# Editing a nanobody against an AP2/ERF domain-containing protein

The target, an AP2/ERF domain-containing protein from a marine sediment metagenome (possibly just one domain of it): MYPKWRKHTDRRLPYWRLKVGHFIAEVLDETSDGGKYSGCVYLSNNKIGFTVWHTQKAHRTARQAKVAAFLAIRQECQGVLTLTDHMDTRYY

The starting nanobody: QVQLQESGGGLVQAGGSLRLSCAASGIDISYNNMAWYRQTPGKQRERIAIIFNNGDINYVDSVKGRFTISRDDAKNTMYLQMNSLIPEDTAVYYCNLRRSTDDYLDDFWGRGTQVTVSS

Residues are numbered sequentially along each chain, not by an antibody scheme. Every structure, gain, loss and neutral result described here is a computational estimate, not a measurement.

The site spans the target's strands and adjoining loops. The binder's CDR1 and CDR2 meet target Cys40, Tyr42 and the stretch from Ile48 to Thr55. CDR3 lies across a largely polar surface that includes target Arg11, Arg17, Lys19 and Glu26, while the framework reaches the target loop around Glu30. The starting nanobody is the first running best, and each round edits whichever design holds that place.

Round 1. The edit is Phe52→Asp in CDR2, where the ring rests against target Cys40, Thr51 and His54. Predicted affinity falls sharply, and the edit is dropped. The variant cannot be placed reliably on the target. Most likely a short, charged side chain is a poor substitute for a ring covering this patch, since burying a carboxylate is costly.

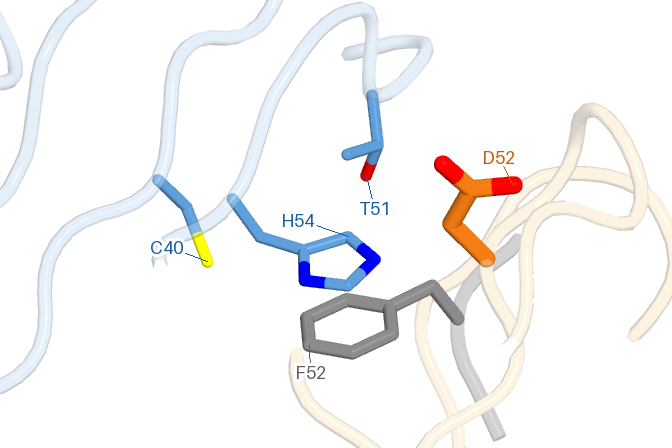
Phe52→Asp, with the old side chain in gray, the new one in orange, and target Cys40, Thr51 and His54 in blue. In every panel, a dashed line is a polar contact in that particular model; only those that persist from model to model count as bonds in the text.

Round 2. Asp56→His changes a CDR2 residue that lies against target His54 and hydrogen-bonds to it. The variant comes out behind in the prediction and is set aside. Histidine keeps both kinds of contact, so these do not explain the loss, though a carboxylate may suit the target's imidazole better.

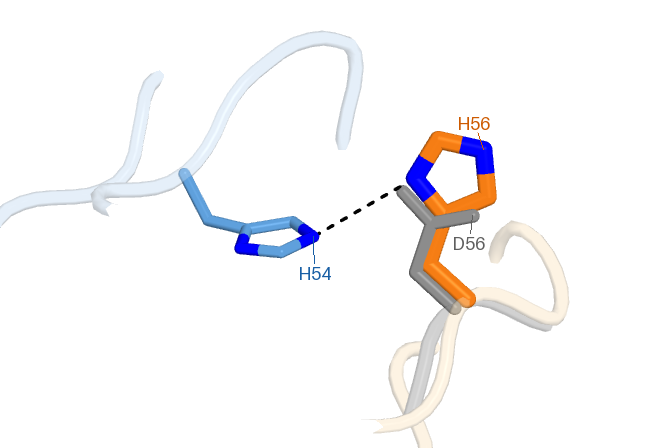
Asp56→His beside target His54.

Round 3. Tyr31→Phe, Asn53→Arg and Asp107→Trp are made together. Tyr31 touches target Ile48 and Phe50, Asn53 hydrogen-bonds to target Gly49 and Thr51, and Asp107 leans on target Arg11. The combination is computed to be strongly unfavorable and is discarded. No dependable pose emerges. Arginine may be too long for position 53, but the effects cannot be separated.

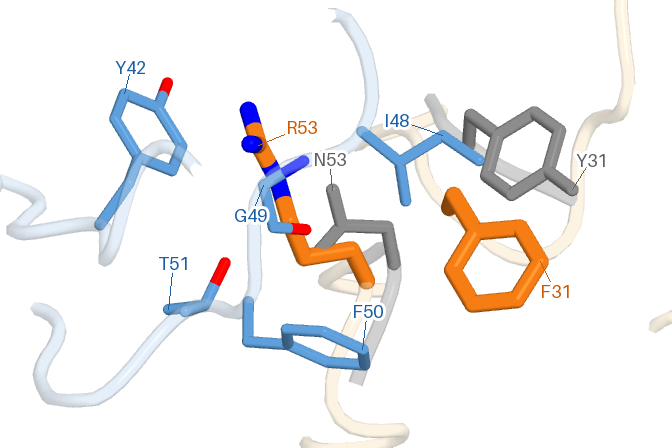
Asn53→Arg and Tyr31→Phe with target Tyr42, Ile48, Gly49, Phe50 and Thr51.

Round 4. Asn53→Ser shortens the residue that bonds to the backbone of target Gly49 and to both backbone and side chain of target Thr51. Predicted affinity is essentially unchanged, and the running best keeps asparagine. Serine retains the Thr51 bonds and touches target Phe50, suggesting that a small polar group suffices and the Gly49 bond is dispensable.

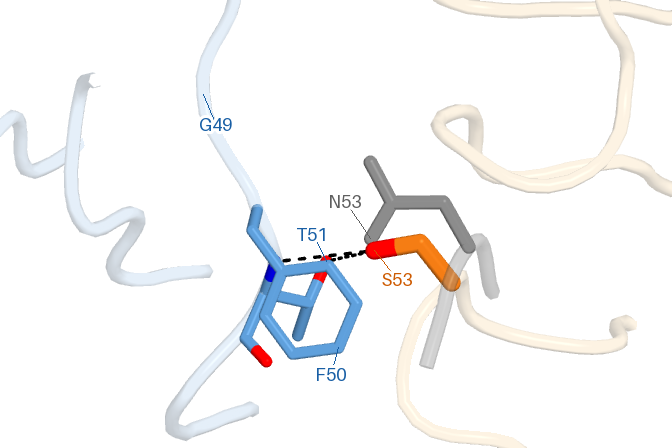
Asn53→Ser with target Gly49, Phe50 and Thr51.

Round 5. In CDR3, Ser100→Gln replaces a residue that hydrogen-bonds to target Arg17 and Glu26, touches Tyr42 and pairs backbones with Gly49. This is expected to be a weaker binder, so serine stays. Glutamine keeps only the contact with target Tyr42, probably because its longer side chain overshoots the partners that the hydroxyl reaches.

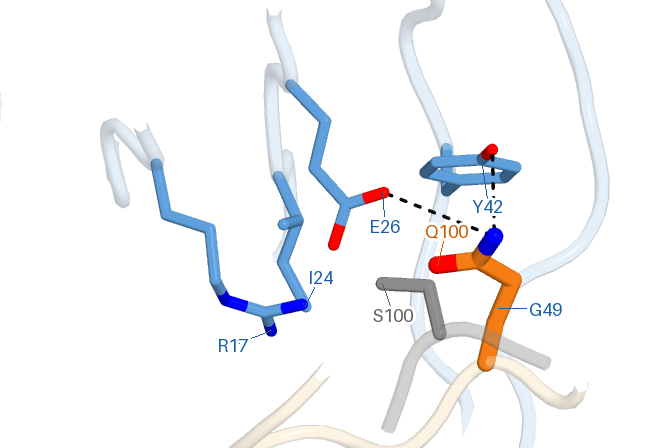
Ser100→Gln among target Arg17, Ile24, Glu26, Tyr42 and Gly49.

Round 6. Tyr31→Thr, Phe52→Leu and Ser100→Asp involve all three CDRs. The old residues respectively meet the target's Ile48 and Phe50, its Cys40 patch, and its polar network around Arg17 and Glu26. Predicted affinity decreases greatly, and none is kept. Without a trustworthy pose, the cause is uncertain: the lost rings and a new carboxylate near target Glu26 are both plausible.

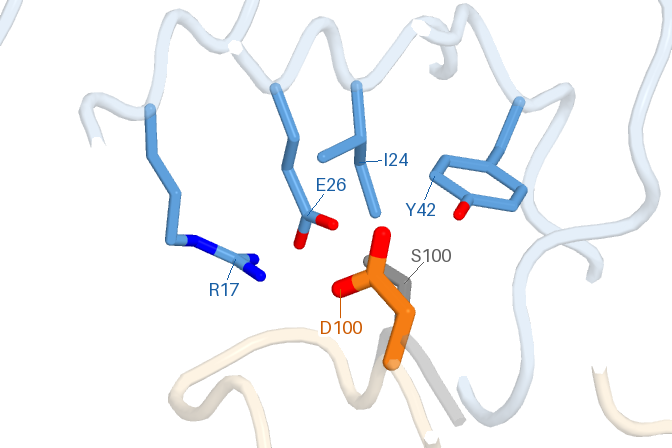
Ser100→Asp, laid onto the earlier design's pose, with target Arg17, Ile24, Glu26 and Tyr42.

Round 7. Asp56→Glu, Arg99→Gly and Asp107→Asn alter residues that contact target His54, Ile48 and Arg11, respectively. The variant comes out far behind in the prediction and is dropped. Its position on the target is unresolved. Glycine might loosen CDR3, although nothing here isolates that edit.

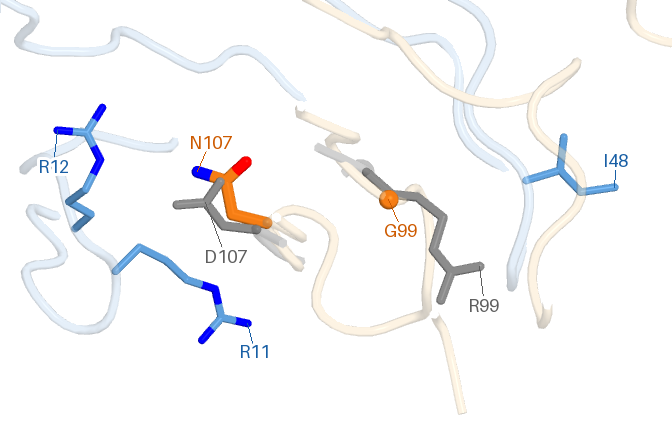
Asp107→Asn and Arg99→Gly with target Arg11, Arg12 and Ile48.

Round 8. Phe52→Leu is combined with Tyr104→Trp and Asp107→Leu. Phe52 covers the target's Cys40 patch, the Tyr104 backbone bonds to target Arg17, and Asp107 touches target Arg11. Predicted affinity falls steeply, leaving the running best unchanged. Again there is no reliable pose. Every variant lacking Phe52 behaves this way, which fits an important role for the ring, though leucine is never tested alone.

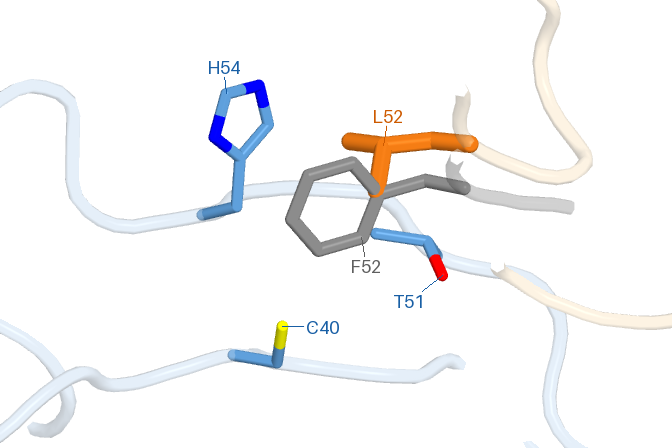
Phe52→Leu with target Cys40, Thr51 and His54.

Round 9. Arg99→Asp reverses the charge of a CDR3 residue resting on target Ile48. The edit is computed to be unfavorable and is not retained. Aspartate finds no lasting partner, and the neighboring binder Ser100 loses its bonds to target Arg17 and Glu26, so the cost may spread along the loop.

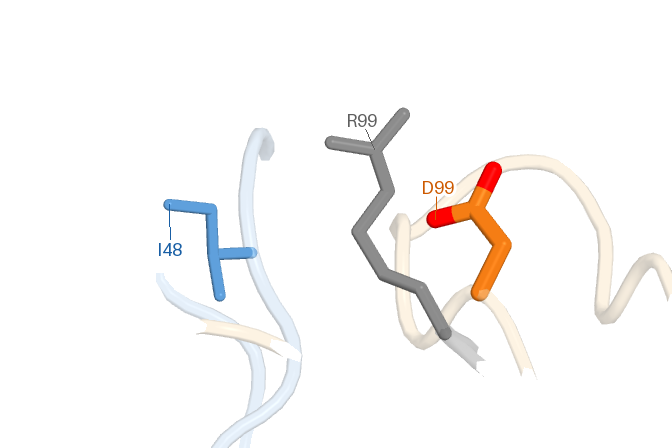
Arg99→Asp near target Ile48.

Round 10. Arg98→Thr puts a short, branched residue where arginine lies against target Leu28. Predicted affinity decreases, and arginine stays. Threonine makes no persistent target contact, and binder Asp102 loses its backbone pairing with target Lys47. The position seems to need arginine's reach.

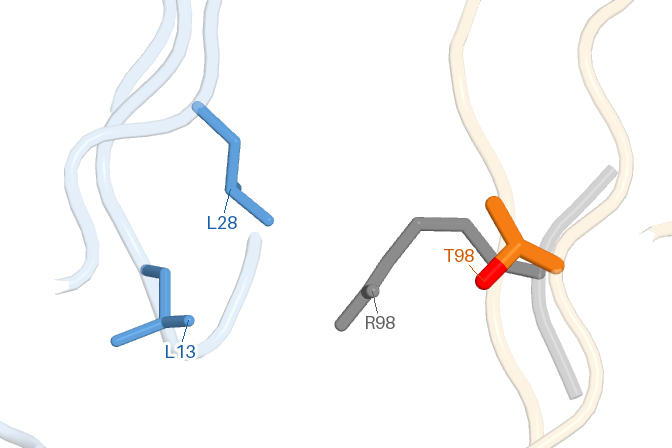
Arg98→Thr with target Leu13 and Leu28.

Round 11. Asn53→His swaps a ring for the amide that bonds to target Gly49 and Thr51. The variant is expected to be a weaker binder and is set aside. Histidine sits against target Phe50 and Thr51 without hydrogen-bonding to them. Since serine keeps the Thr51 bonds and is tolerated, their loss is the likely cause.

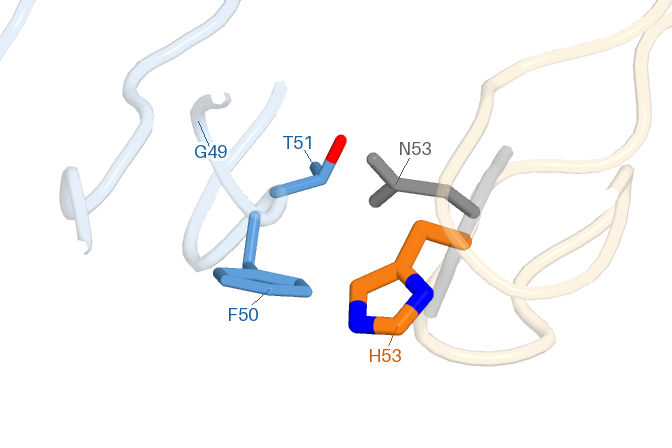
Asn53→His with target Gly49, Phe50 and Thr51.

Round 12. The edits are Tyr31→Leu, Asn54→Phe and Tyr104→Glu. Tyr31 touches target Ile48 and Phe50, Asn54 bonds to the backbone of target Thr51, and the Tyr104 backbone bonds to target Arg17. Together they come out behind in the prediction and are dropped. Leu31 only grazes target Gly49 and Phe50, Glu104 hardly reaches target Arg17, and Phe54 lies on target Thr51 and His54 without the hydrogen bond. Any of these changes could contribute.

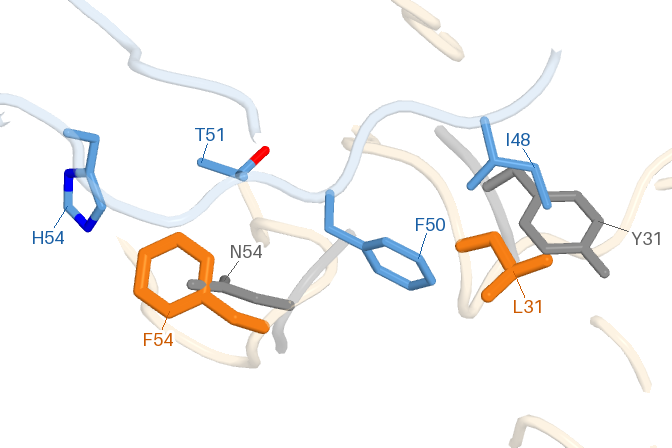
Asn54→Phe and Tyr31→Leu with target Ile48, Phe50, Thr51 and His54.

Round 13. Asp103→Glu adds a methylene to a CDR3 residue that just brushes target Arg17. Predicted affinity rises, and this becomes the running best. Glu103 rests against target Asn46, binder Thr101 engages target Asn46 and Lys47, and binder Asp61 forms a salt bridge with target Lys57. Some contacts go, including that of binder Arg99 with target Ile48, so the gain may reflect a resettling of the interface as much as the longer side chain.

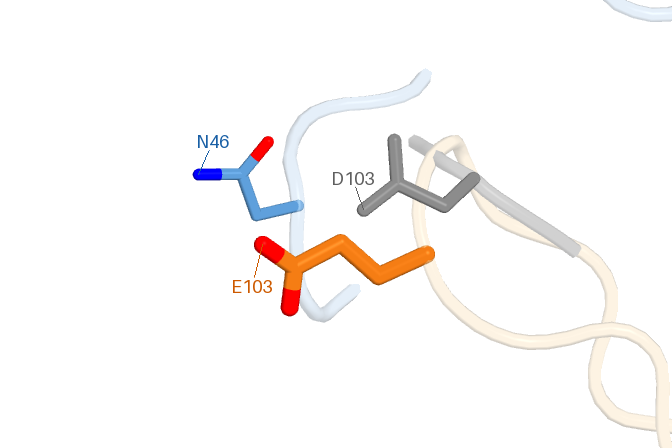
Asp103→Glu beside target Asn46, with the old binder laid onto the new pose.

Round 14. Asn33→Met, Asn53→Thr and Asp106→Trp are added to the Glu103 design. Asn33 hydrogen-bonds to target Tyr42 and Thr51, Asn53 engages target Gly49 through Thr51, and the Asp106 backbone bonds to target Arg11. The set is computed to be highly unfavorable and is discarded. Thr53 still bonds to target Thr51, but Met33 merely touches target Tyr42, and Trp106 has no stable partner. Losing the Asn33 bonds is a plausible cause, though not an isolated one.

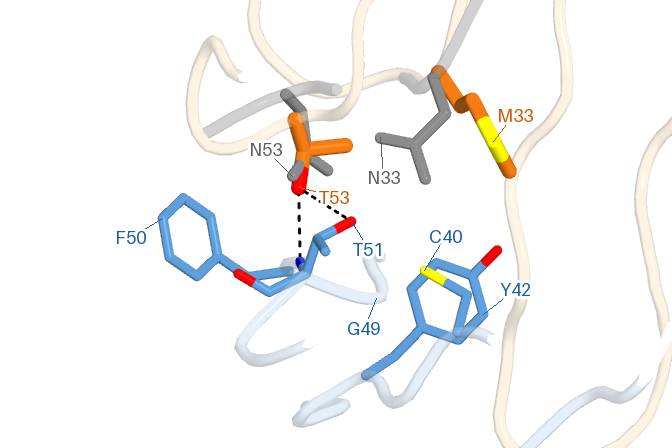
Asn53→Thr and Asn33→Met with target Cys40, Tyr42, Gly49, Phe50 and Thr51.

Round 15. Asp28→Ile changes a CDR1 residue with no sustained target contact. Predicted affinity decreases sharply, so aspartate stays. Isoleucine does not engage the target either, yet the contacts gained by binder Asp61 and Thr101 in round 13 disappear. Local contacts offer no explanation; an indirect effect on loop shape is possible.

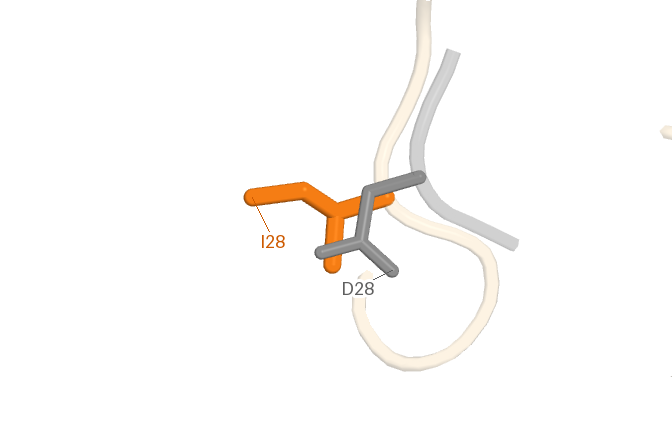
Asp28→Ile, with no target residue near enough to draw.

Round 16. Arg99→Lys keeps the charge of a residue that now only skims target Arg11. Predicted affinity falls, and the edit is dropped. Lysine holds no steady contact, and binder Thr101 loses its bond to target Asn46. With aspartate also predicted to be worse, arginine may support CDR3 in a way that charge alone cannot.

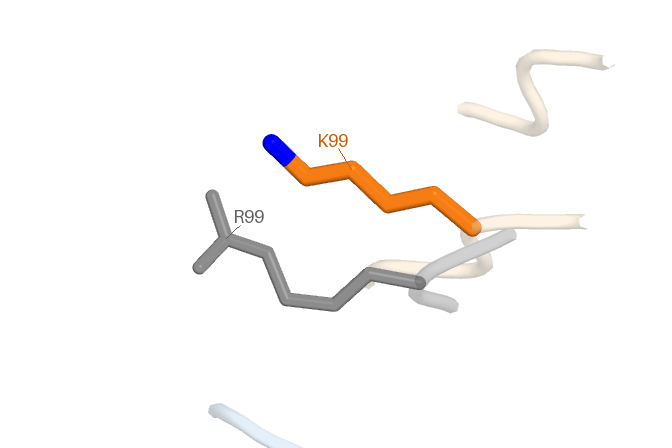
Arg99→Lys, with no target residue within drawing range.

Round 17. Asn58→Leu replaces a CDR2 amide that hydrogen-bonds to target His54 and the Thr55 backbone. The variant comes out ahead in the prediction, and Leu58 joins Glu103 in the running best. Leucine nestles against target His54 and Gln56. Nonpolar packing here may be worth more than hydrogen bonds that water could equally supply.

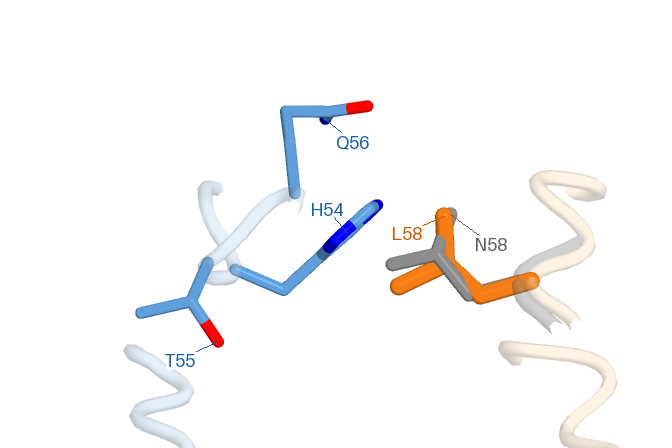
Asn58→Leu with target His54, Thr55 and Gln56.

Round 18. Asp102→Tyr, Asp106→Glu and Asp107→Arg all lie in CDR3. Asp102 forms a salt bridge with target Lys19 and contacts target Ser44 and Asn46, while the other two aspartates meet target Arg11. Predicted affinity increases, and all three edits are carried forward. Tyr102 lies against target Lys19, Ile24, Ser44 and Asn45, its backbone bonding to Arg17, Lys19 and Asn45. Arg107 forms a salt bridge with target Asp10 and touches target Leu13, whereas Glu106 has no lasting contact. The ring's broader packing and the new charge pair are likely contributors, but neither is tested separately.

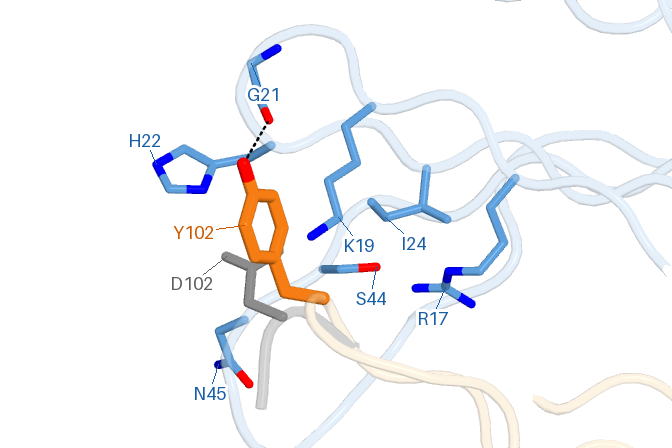
Asp102→Tyr among target Arg17, Lys19, Gly21, His22, Ile24, Ser44 and Asn45.

The best design overall comes from round 18 and carries Asn58→Leu, Asp102→Tyr, Asp103→Glu, Asp106→Glu and Asp107→Arg. It is expected to be a much stronger binder than the start, and its interface is modelled with confidence.

Its sequence: QVQLQESGGGLVQAGGSLRLSCAASGIDISYNNMAWYRQTPGKQRERIAIIFNNGDILYVDSVKGRFTISRDDAKNTMYLQMNSLIPEDTAVYYCNLRRSTYEYLERFWGRGTQVTVSS

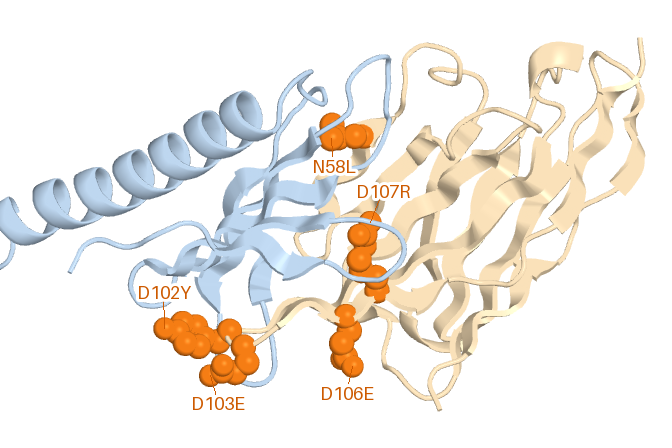
The whole final complex, with the target in pale blue, the binder in pale orange and the side chains that differ from the start as orange spheres.

Against this target, the predictions favor an aromatic ring at binder position 52, covering target Cys40, Thr51 and His54. Around it they favor compact hydrogen-bonding residues: asparagine or serine at 53 for target Thr51, aspartate at 56 for target His54, and probably asparagine at 33 and 54, although those two change only in combinations. At the edge of this patch, leucine is preferred to asparagine at 58.

In CDR3, the predictions favor a small hydroxyl at 100 for target Arg17 and Glu26, arginines at 98 and 99, and glutamate at 103, which ends up paired with target Lys19. Tyrosine at 102 and arginine at 107 are favored as part of a set with glutamate at 106. The framework also shares in the final modelled interface, where binder Tyr37 and Arg47 join Arg98 around target Glu30.

The predictions argue against losing the ring at 52, enlarging the side chain at 53 or 100, and shortening it at 98. They also warn against assuming that a residue with little target contact is free to change, since replacing binder Asp28 with isoleucine, or even Arg99 with lysine, lowers predicted affinity.